Substitutions in a minibinder against UPF0102 protein DCR42_03315

The target was UPF0102 protein DCR42_03315, from Flavobacteriia.

Target sequence: MAEHNLFGKEAEAKAKAYLLNKGYALLEQNYRAGRAEVDLLMQKKEKLICIEVKARSTDFFGTPQQFISSKKIKLLVEAVNHYLEENQMDLEVRFDVIAITIQGQNWKLKHLKNAFYAWE

Starting binder: SDPEIRRIVFRILDNLLEQVRDQLRRRFGLDVDLGRLLRTLFFRFFWKIFDLIAEGRRSVRVRFYFAGRHFELEIYVYGPNDVRVRLRERRR

Predicted structure:
């Protein structure tokens, strides 16, 4: 549950800007399908990239796998499948995490590619 | 119980992907290697099969878009080593 809406919205904006600068194409932001919401859906080359953005005012995140529950992963998979069906795409899917640490006026961003698999 | 269900699901998926590949080739003329099926379709099946096993159901349907076509796969599970699939094309 995101209890810090200020950090969450700013973190998503920074993640989007970072990915656009790296050549990712934005497909959807805050995409909802059923009970799931995907923070960012991007495409790079022949891959659909499902991005979960995590932000904290401390830099403790642990490993990416430890803070993404199987219940959350299942919901993301359902949303991604719905998106692919609706948009007639059969791309490979990659699940990434962008971890953002906010310390005063400074932001640290770490892009964790292949942070988890759909079956974790 | 959750780790046991995951092991059963992975066993089922090994058999299932081979059957999907065979039906795509024989019935729809789509010759796709197992690696591509794994990378593009595996994620759609896992949780559907997981829920089927956890809930004690005998079958589940999965819809997907692949190679320009809309498919529906009905998966019948009689045991970890006894999986049967029925693939059909859908208009949407």
């Amino acid at each position: 549950m995101a209890e810090h809406n200020l950090f969450g919205k700013e973190a998503e904006a920074k993640a989007k800007a970072y990915l656009l600068n790296k050549g990712y194409a934005l497909l959807e932001q805050n995409y909802r399908a059923g009970r799931a919401e995907v923070d960012l859906l991007m495409q790079k080359k022949e891959k659909l990239i499902c991005i979960e953005v995590k932000a904290r005012s401390t830099d403790f995140f642990g490993t990416p796998q430890q803070f993404i529950s199987s219940k959350k992963i299942k919901l993301l998979v359902e949303a991604v499948n719905h998106y692919l069906e609706e948009n007639q795409m059969d791309l490979e899917v990659r699940f990434d995490v962008i971890a953002i640490t906010i310390q005063g006026q400074n932001w640290k961003l770490k892009h964790l590619k292949n942070a988890f698999y759909a079956w974790e | 119980s959750d780790p046991e269900i995951r092991r059963i699901v992975f066993r089922i998926l090994d058999n299932l992907l081979e059957q999907v590949r065979d039906q795509l080739r024989r019935r729809f003329g789509l010759d796709v290697d197992l690696g591509r099926l794994l990378r593009t379709l595996f994620f759609r099946f896992f949780w559907k099969i997981f829920d089927l096993i956890a809930e004690g159901r005998r079958s589940v349907r999965v819809r997907f878009y692949f190679a320009g076509r809309h498919f529906e796969l009905e998966i019948y599970v009689y045991g970890p080593n006894d999986v049967r699939v029925r693939l059909r094309e859908r208009r949407r």

All structures and binding effects here were model predictions, and experiments might show something different.

We began with p.Phe64Val, in the binder's first strand, where phenylalanine only grazed target Glu85. Our calculations indicated that it favored complex formation, and it became the running best. Valine also grazed Glu85, while binder His70 gained packing against target Gln88 and binder Phe43 and Arg63 lost contacts. Valine suits strands, so the benefit may have been indirect.

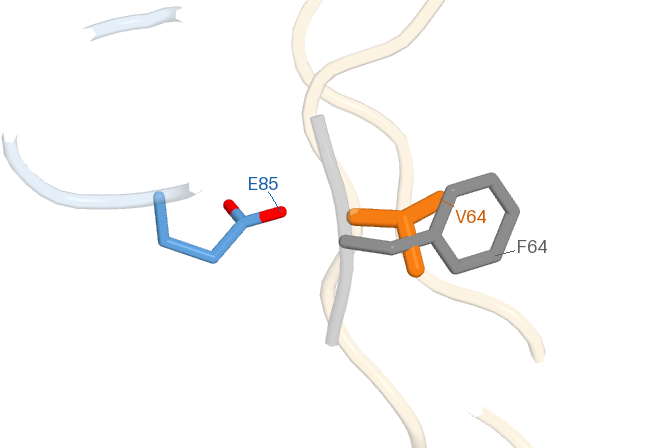
p.Phe64Val beside target Glu85, with the old side chain gray, the new one orange and target residues blue. Dashes in these pictures mark polar contacts in a single prediction; some don't hold up in repeat predictions, and the text doesn't count them.

Next, consider p.Tyr65Asp. This neighboring tyrosine packed against target Gln88 and Met89, and its backbone hydrogen-bonded to target Glu85. Relative to the running best, predicted affinity fell sharply, and no reliable bound arrangement emerged. Aspartate probably removed useful packing while bringing negative charge to an acidic patch.

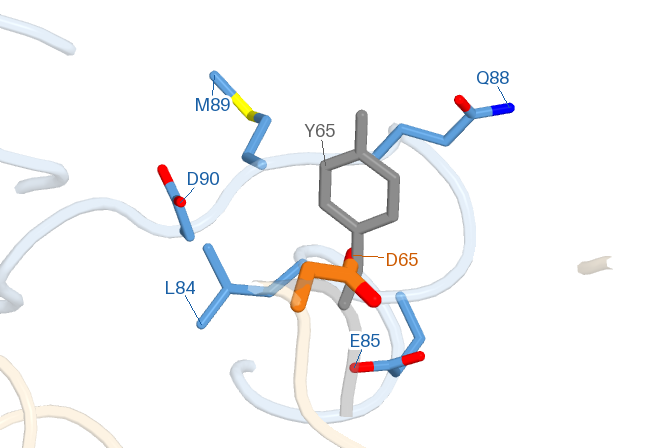
p.Tyr65Asp, overlaid on the earlier pose, with target Glu85, Gln88, Met89 and Asp90.

The variant p.Arg6Ile + p.Phe10Ser + p.Arg36Trp + p.Tyr65Gln altered that tyrosine and three helical residues. In the first helix, Arg6 hydrogen-bonded to the backbone of target Trp119, and Phe10 packed against the same residue. In the second, Arg36 formed a salt bridge with target Asp90. Against the running best, the prediction was much weaker binding. The complex could not be modelled confidently, and no single substitution could be blamed.

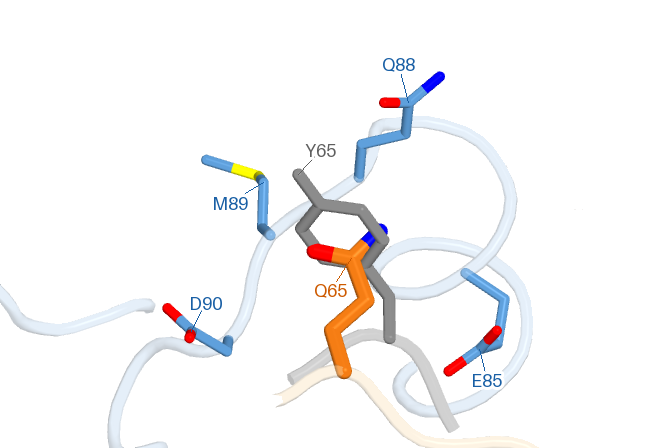
p.Tyr65Gln, overlaid on the earlier pose, near target Gln88 and Met89.

Then came p.Trp47Gly, in the second helix. The tryptophan lay against target Lys74, Val77 and Trp119 and hydrogen-bonded to the backbone of target Ala118. With glycine in place, the binder was predicted to fall far short of the running best, with no dependable placement. Glycine offers neither a broad ring nor a side-chain donor, and it may also have loosened the helix.

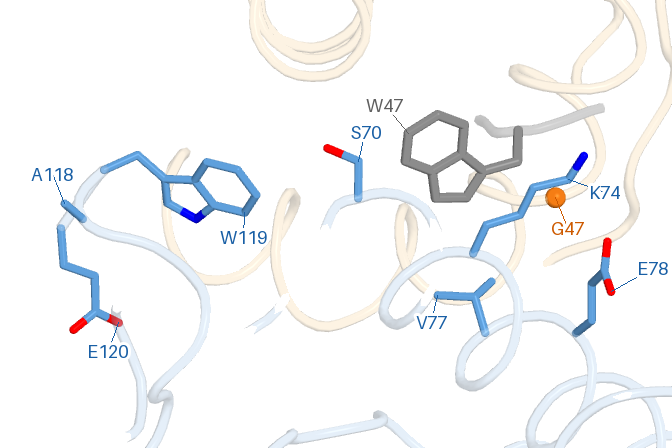
p.Trp47Gly among target Lys74, Val77, Ala118 and Trp119.

The substitution p.Arg6Tyr replaced the arginine that reached the backbone of target Trp119. Our calculations indicated that it strongly disfavored complex formation. Tyrosine only brushed Trp119, the hydrogen bond disappeared, and binder His70 left target Gln88. A flexible, positive side chain seemed better suited to reaching that backbone than a stiff ring.

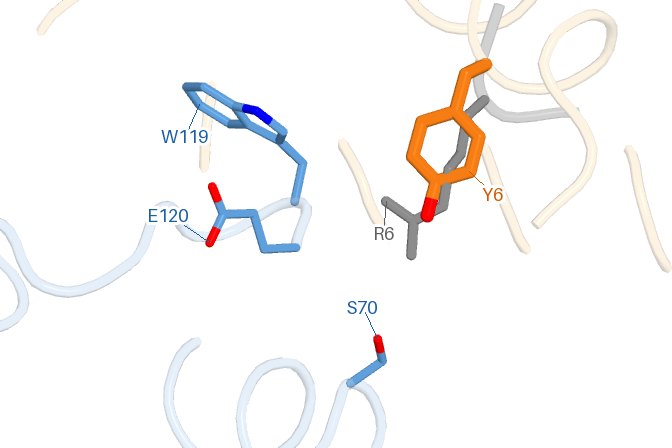
p.Arg6Tyr near target Ser70, Trp119 and Glu120.

Consider now p.Phe46Trp + p.Tyr65His. Phe46, in the second helix, packed on target Trp119, while Tyr65 held target Glu85, Gln88 and Met89. Predicted affinity was greatly lowered. Binder Trp46 still met Trp119, and His65 packed on target Gln88, Met89 and Asp90, but the backbone bond to Glu85 was gone. Binder Phe10 also lost Trp119, perhaps crowded out by the larger ring, though either substitution could have caused the decline.

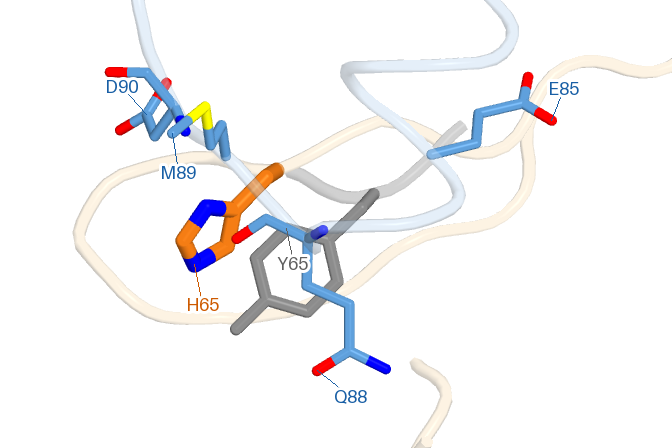
p.Tyr65His with target Glu85, Gln88, Met89 and Asp90.

In p.Asp14Glu + p.Ala67Glu, the first-helix aspartate had no lasting target contact, and the loop alanine hydrogen-bonded through its backbone to target Asp90. Compared with the running best, computed binding was stronger, and both substitutions were carried forward. Glu14 stayed out of the interface, and Glu67 kept the backbone bond while placing a like charge near Asp90. The contacts did not explain the gain.

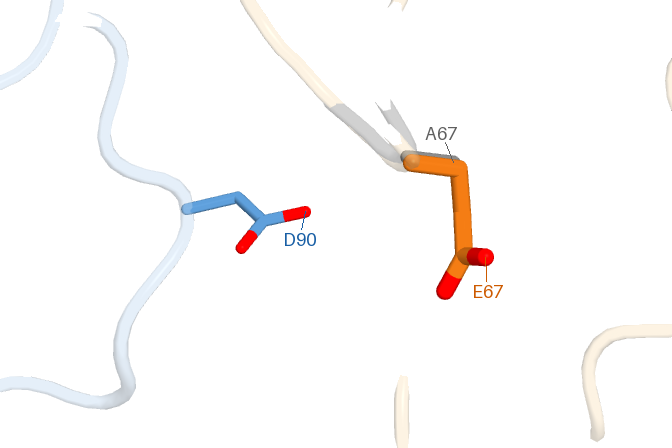
p.Ala67Glu beside target Asp90.

The substitution p.Phe66Leu changed a first-strand ring that rested on target Asp90. With it in place, the binder was predicted to underperform the running best badly. Leucine hardly reached Asp90, binder Arg39 and Thr40 lost contacts with target Glu92, and binder Arg44 lost a hydrogen bond to target Asn81. In this background, the ring may have helped seat the second helix.

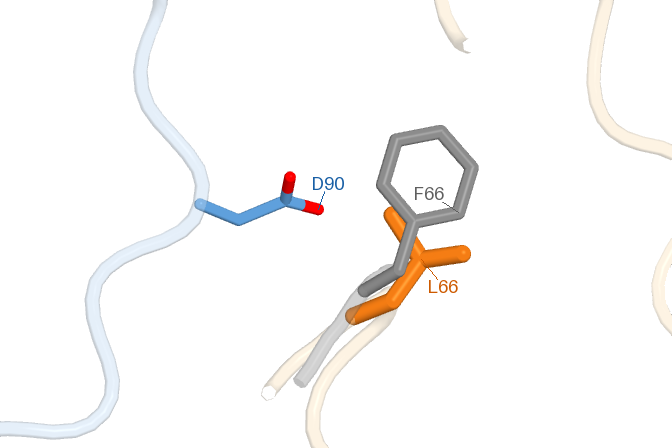
p.Phe66Leu beside target Asp90.

Next was p.Arg63Pro + p.Tyr78Asp. The first-strand arginine only skimmed target Glu85, and the second-strand tyrosine made no steady contact. Our calculations indicated that the pair was roughly neutral toward complex formation, and it was not kept. The new residues engaged the target as little as the old ones, which probably explained the tolerance.

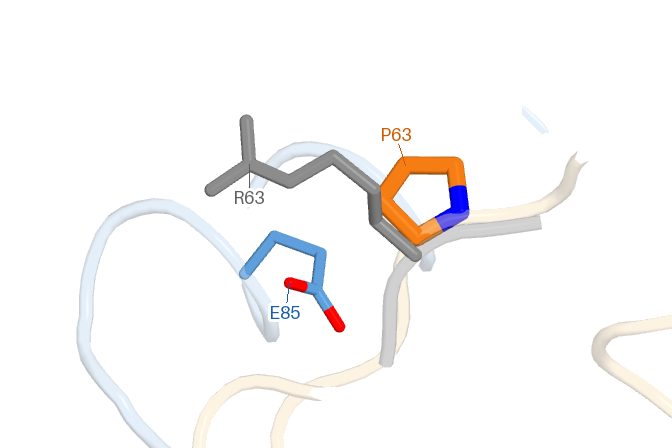
p.Arg63Pro near target Glu85.

Now consider p.His70Ser, which replaced the second-strand histidine packed against target Gln88. Relative to the running best, modelled affinity dropped steeply. Serine made no steady contact, and the backbone bonds from binder Tyr65 to target Glu85 and binder Glu67 to target Asp90 both vanished. The histidine ring plausibly steadied this whole edge of the interface.

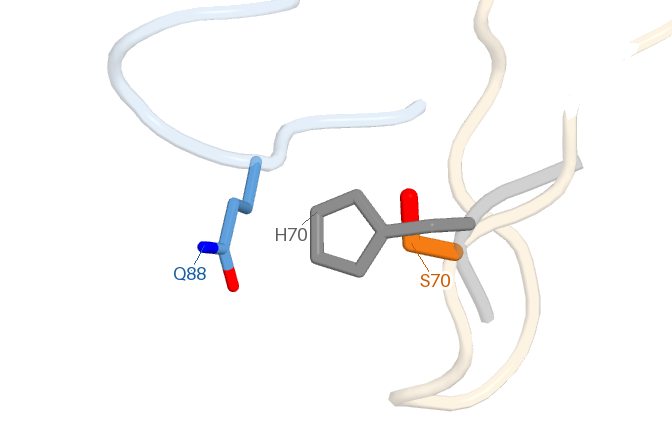
p.His70Ser near target Gln88.

The pair p.Phe10Tyr + p.Arg36Ile changed a ring lying on target Trp119 and the arginine paired with target Asp90. Versus the running best, it was predicted to be far weaker. Tyr10 still packed on Trp119, but Ile36 formed no salt bridge and only grazed target Glu92. Losing positive charge beside an acidic loop was a likely cost, although the added hydroxyl was not tested alone.

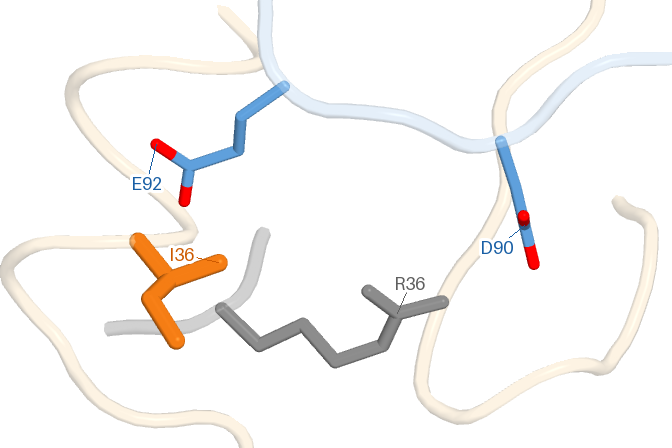
p.Arg36Ile with target Asp90 and Glu92.

The variant p.Thr40His + p.Phe43Trp + p.Arg44Tyr + p.Tyr65Gln changed Tyr65 and the middle of the second helix. Thr40 touched target Glu92, and Phe43 packed among target Val80, Leu84, Val93 and Ala118. Arg44 hydrogen-bonded to target Asn81 and formed a salt bridge with target Glu85. With these substitutions, the binder was expected to trail the running best by a wide margin. No trustworthy complex emerged, possibly reflecting crowding, lost charge or the missing Tyr65 ring.

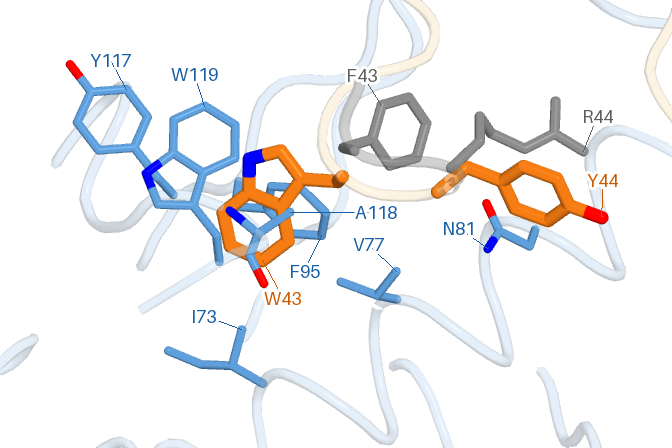
p.Phe43Trp + p.Arg44Tyr, overlaid on the earlier pose, near target Val77, Asn81, Phe95 and Ala118.

In p.Arg63Gly + p.Tyr65Ile, one old residue skimmed target Glu85, while the other bonded to it and packed on target Gln88 and Met89. Our calculations indicated that the pair heavily disfavored complex formation. Gly63 remained marginal, and Ile65 packed on target Gln88, Met89 and Asp90 without the backbone bond. Nonpolar bulk may not have been enough at position 65, or glycine may have slackened the strand.

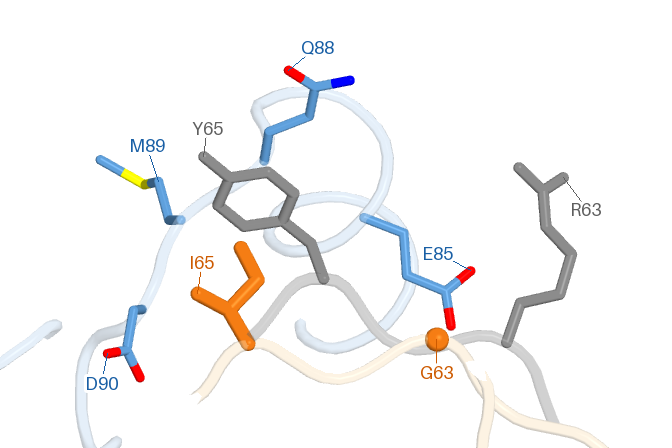
p.Arg63Gly + p.Tyr65Ile with target Glu85, Gln88, Met89 and Asp90.

Consider p.Leu17Val + p.Phe42Glu + p.Phe43Leu + p.Arg63Pro. Leu17, in the first helix, had no steady contact, and Arg63 skimmed target Glu85. In the second helix, Phe42 packed on target Trp119 and Phe43 occupied the nonpolar patch around target Val93. Predicted affinity was raised, and this became the running best. Val17 and Pro63 remained peripheral, and Glu42 still packed on Trp119. Leu43 met target Val93 and Phe95 and gained a backbone hydrogen bond with target Asn81. The smaller leucine may have let the helix settle better, but no variant isolated it.

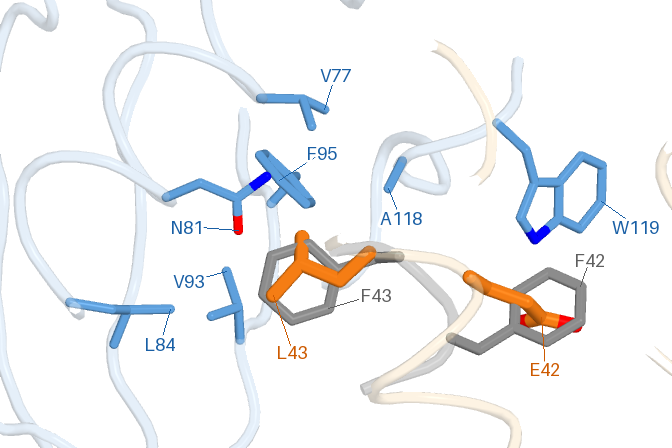
p.Phe42Glu + p.Phe43Leu with target Asn81, Val93, Phe95 and Trp119.

The variant p.Pro3Ala + p.Arg11Thr + p.Pro63Arg + p.Phe66Leu changed two first-helix residues without steady contacts and two strand residues that grazed target Glu85 and Asp90, respectively. Against the running best, computed binding was about equivalent, and nothing was kept. Contacts at these positions stayed the same. Leu66 had been costly earlier, but Phe66 no longer packed firmly on Asp90, so there was perhaps less to lose. The accompanying substitutions could also have compensated.

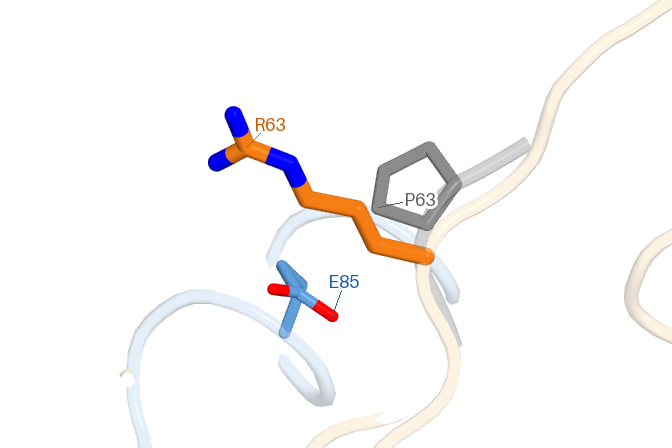
p.Pro63Arg near target Glu85.

Next came p.Arg39His + p.Glu42Asp + p.Phe66Tyr + p.Glu67Val. Arg39, in the second helix, formed a salt bridge with target Glu92, and Glu42 lay on target Trp119. Phe66 grazed target Asp90, to which the backbone of Glu67 was bonded. With these in place, the binder was predicted to rank far below the running best, and its placement was uncertain. Shorter side chains at 39 and 42 might have fallen short of their partners, but the effects could not be separated.

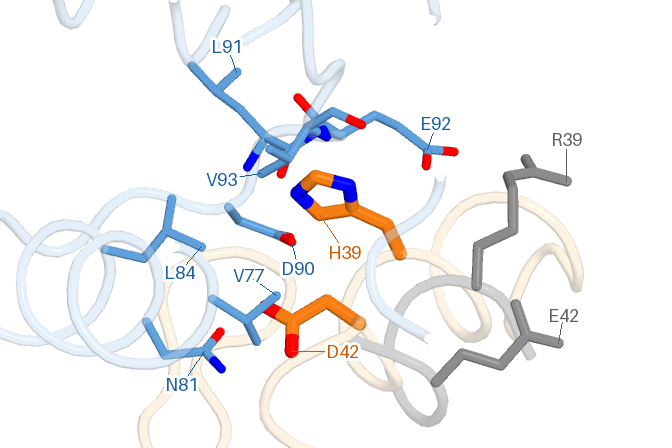
p.Arg39His + p.Glu42Asp, overlaid on the earlier pose, near target Asp90, Glu92 and Val93.

The substitution p.Arg6Lys changed an arginine that by then hydrogen-bonded to target Ser70 and the backbones of target Trp119 and Glu120. Our calculations indicated that it was essentially neutral, so arginine stayed. Lysine retained only the Trp119 bond. Since tyrosine had lost that bond, a long, positive donor reaching Trp119 seemed to matter more than the extra contacts.

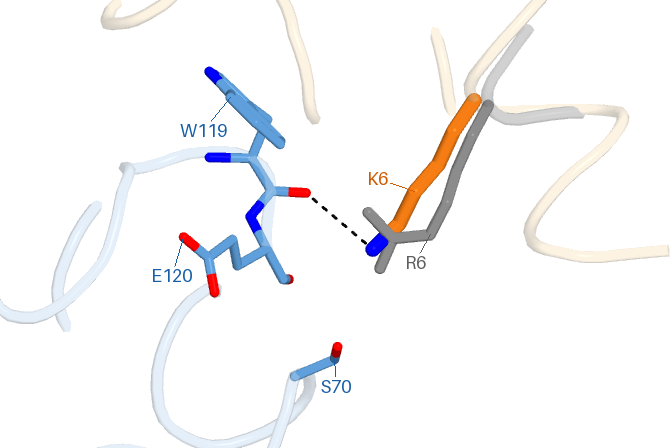
p.Arg6Lys with target Ser70, Trp119 and Glu120.

Consider also p.Phe10Trp + p.Arg44His + p.Phe46Trp + p.Tyr65Gln. Both phenylalanines packed on target Trp119, Arg44 engaged target Asn81 and Glu85, and Tyr65 spanned target Glu85 and Gln88 through Asp90. Predicted affinity was drastically lowered, with no convincing bound structure. Crowding around Trp119, a lost salt bridge and the missing tyrosine were all plausible causes.

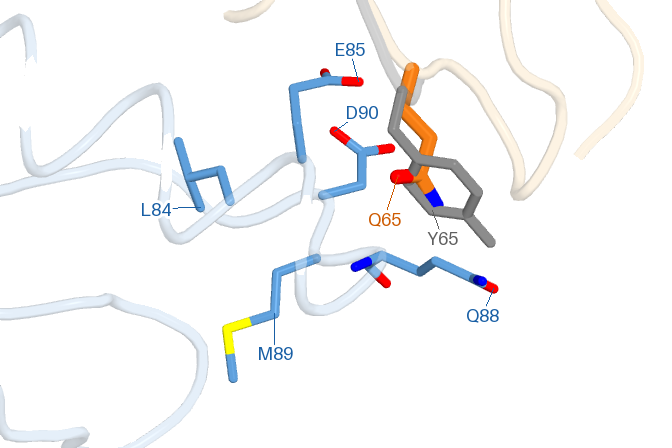
p.Tyr65Gln, overlaid on the earlier pose, with target Glu85, Gln88, Met89 and Asp90.

In p.Phe10Leu + p.Phe46Leu, those same two rings on target Trp119 became aliphatic side chains. Versus the running best, modelled binding was much weaker. Leu46 still packed on Trp119, but Leu10 lost steady contact, and binder Tyr65 lost its backbone bond to target Glu85. The leucines probably covered the tryptophan less well, although their shares of the loss were unresolved.

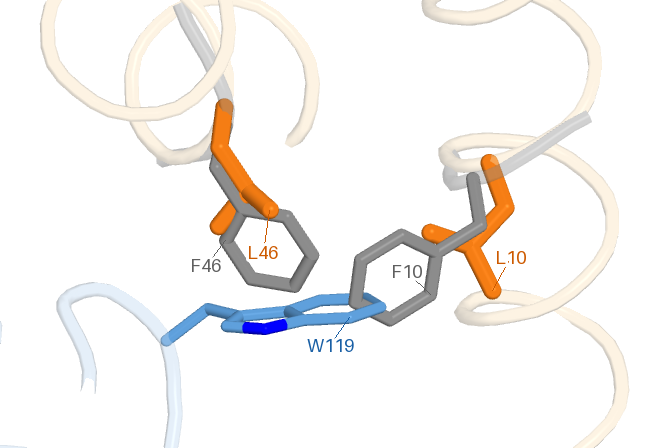
p.Phe10Leu + p.Phe46Leu around target Trp119.

The best design overall carried p.Asp14Glu + p.Leu17Val + p.Phe42Glu + p.Phe43Leu + p.Arg63Pro + p.Phe64Val + p.Ala67Glu. It was predicted to bind far better than the starting binder, with a confidently modelled interface.

Final binder: SDPEIRRIVFRILENLVEQVRDQLRRRFGLDVDLGRLLRTLELRFFWKIFDLIAEGRRSVRVPVYFEGRHFELEIYVYGPNDVRVRLRERRR

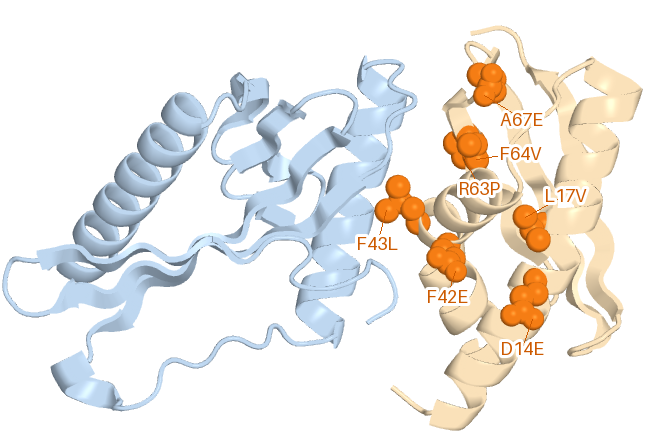
The final complex, with the target pale blue, the binder pale orange and side chains that differ from the start as orange spheres.

So what did this target want? Around its Trp119, the predictions favored a large ring at binder position 47, as in Trp47, and a long, positive donor, arginine or lysine, at position 6. They also favored keeping binder Phe10 and Phe46, although these were only changed in combinations. Along the target's stretch from Glu85 to Asp90, they favored binder Tyr65 and His70, with the backbone hydrogen bonds from positions 65 and 67 intact.

Between these regions, the best model placed binder Leu43 against target Val93 and Phe95. Binder Arg36, Arg39 and Arg44 paired with target Asp90, Glu92 and Glu85, respectively, and binder Asp51 with target Lys74. None of these binder positions was varied alone, so their individual importance remained an inference.

The predictions argued against stripping the rings from positions 47, 65 or 70, placing tyrosine at 6, or trading away the interface arginines of the second helix. Position 66 depended on context, and position 63 accepted arginine or proline. They favored preserving the main anchors while adjusting the residues around them.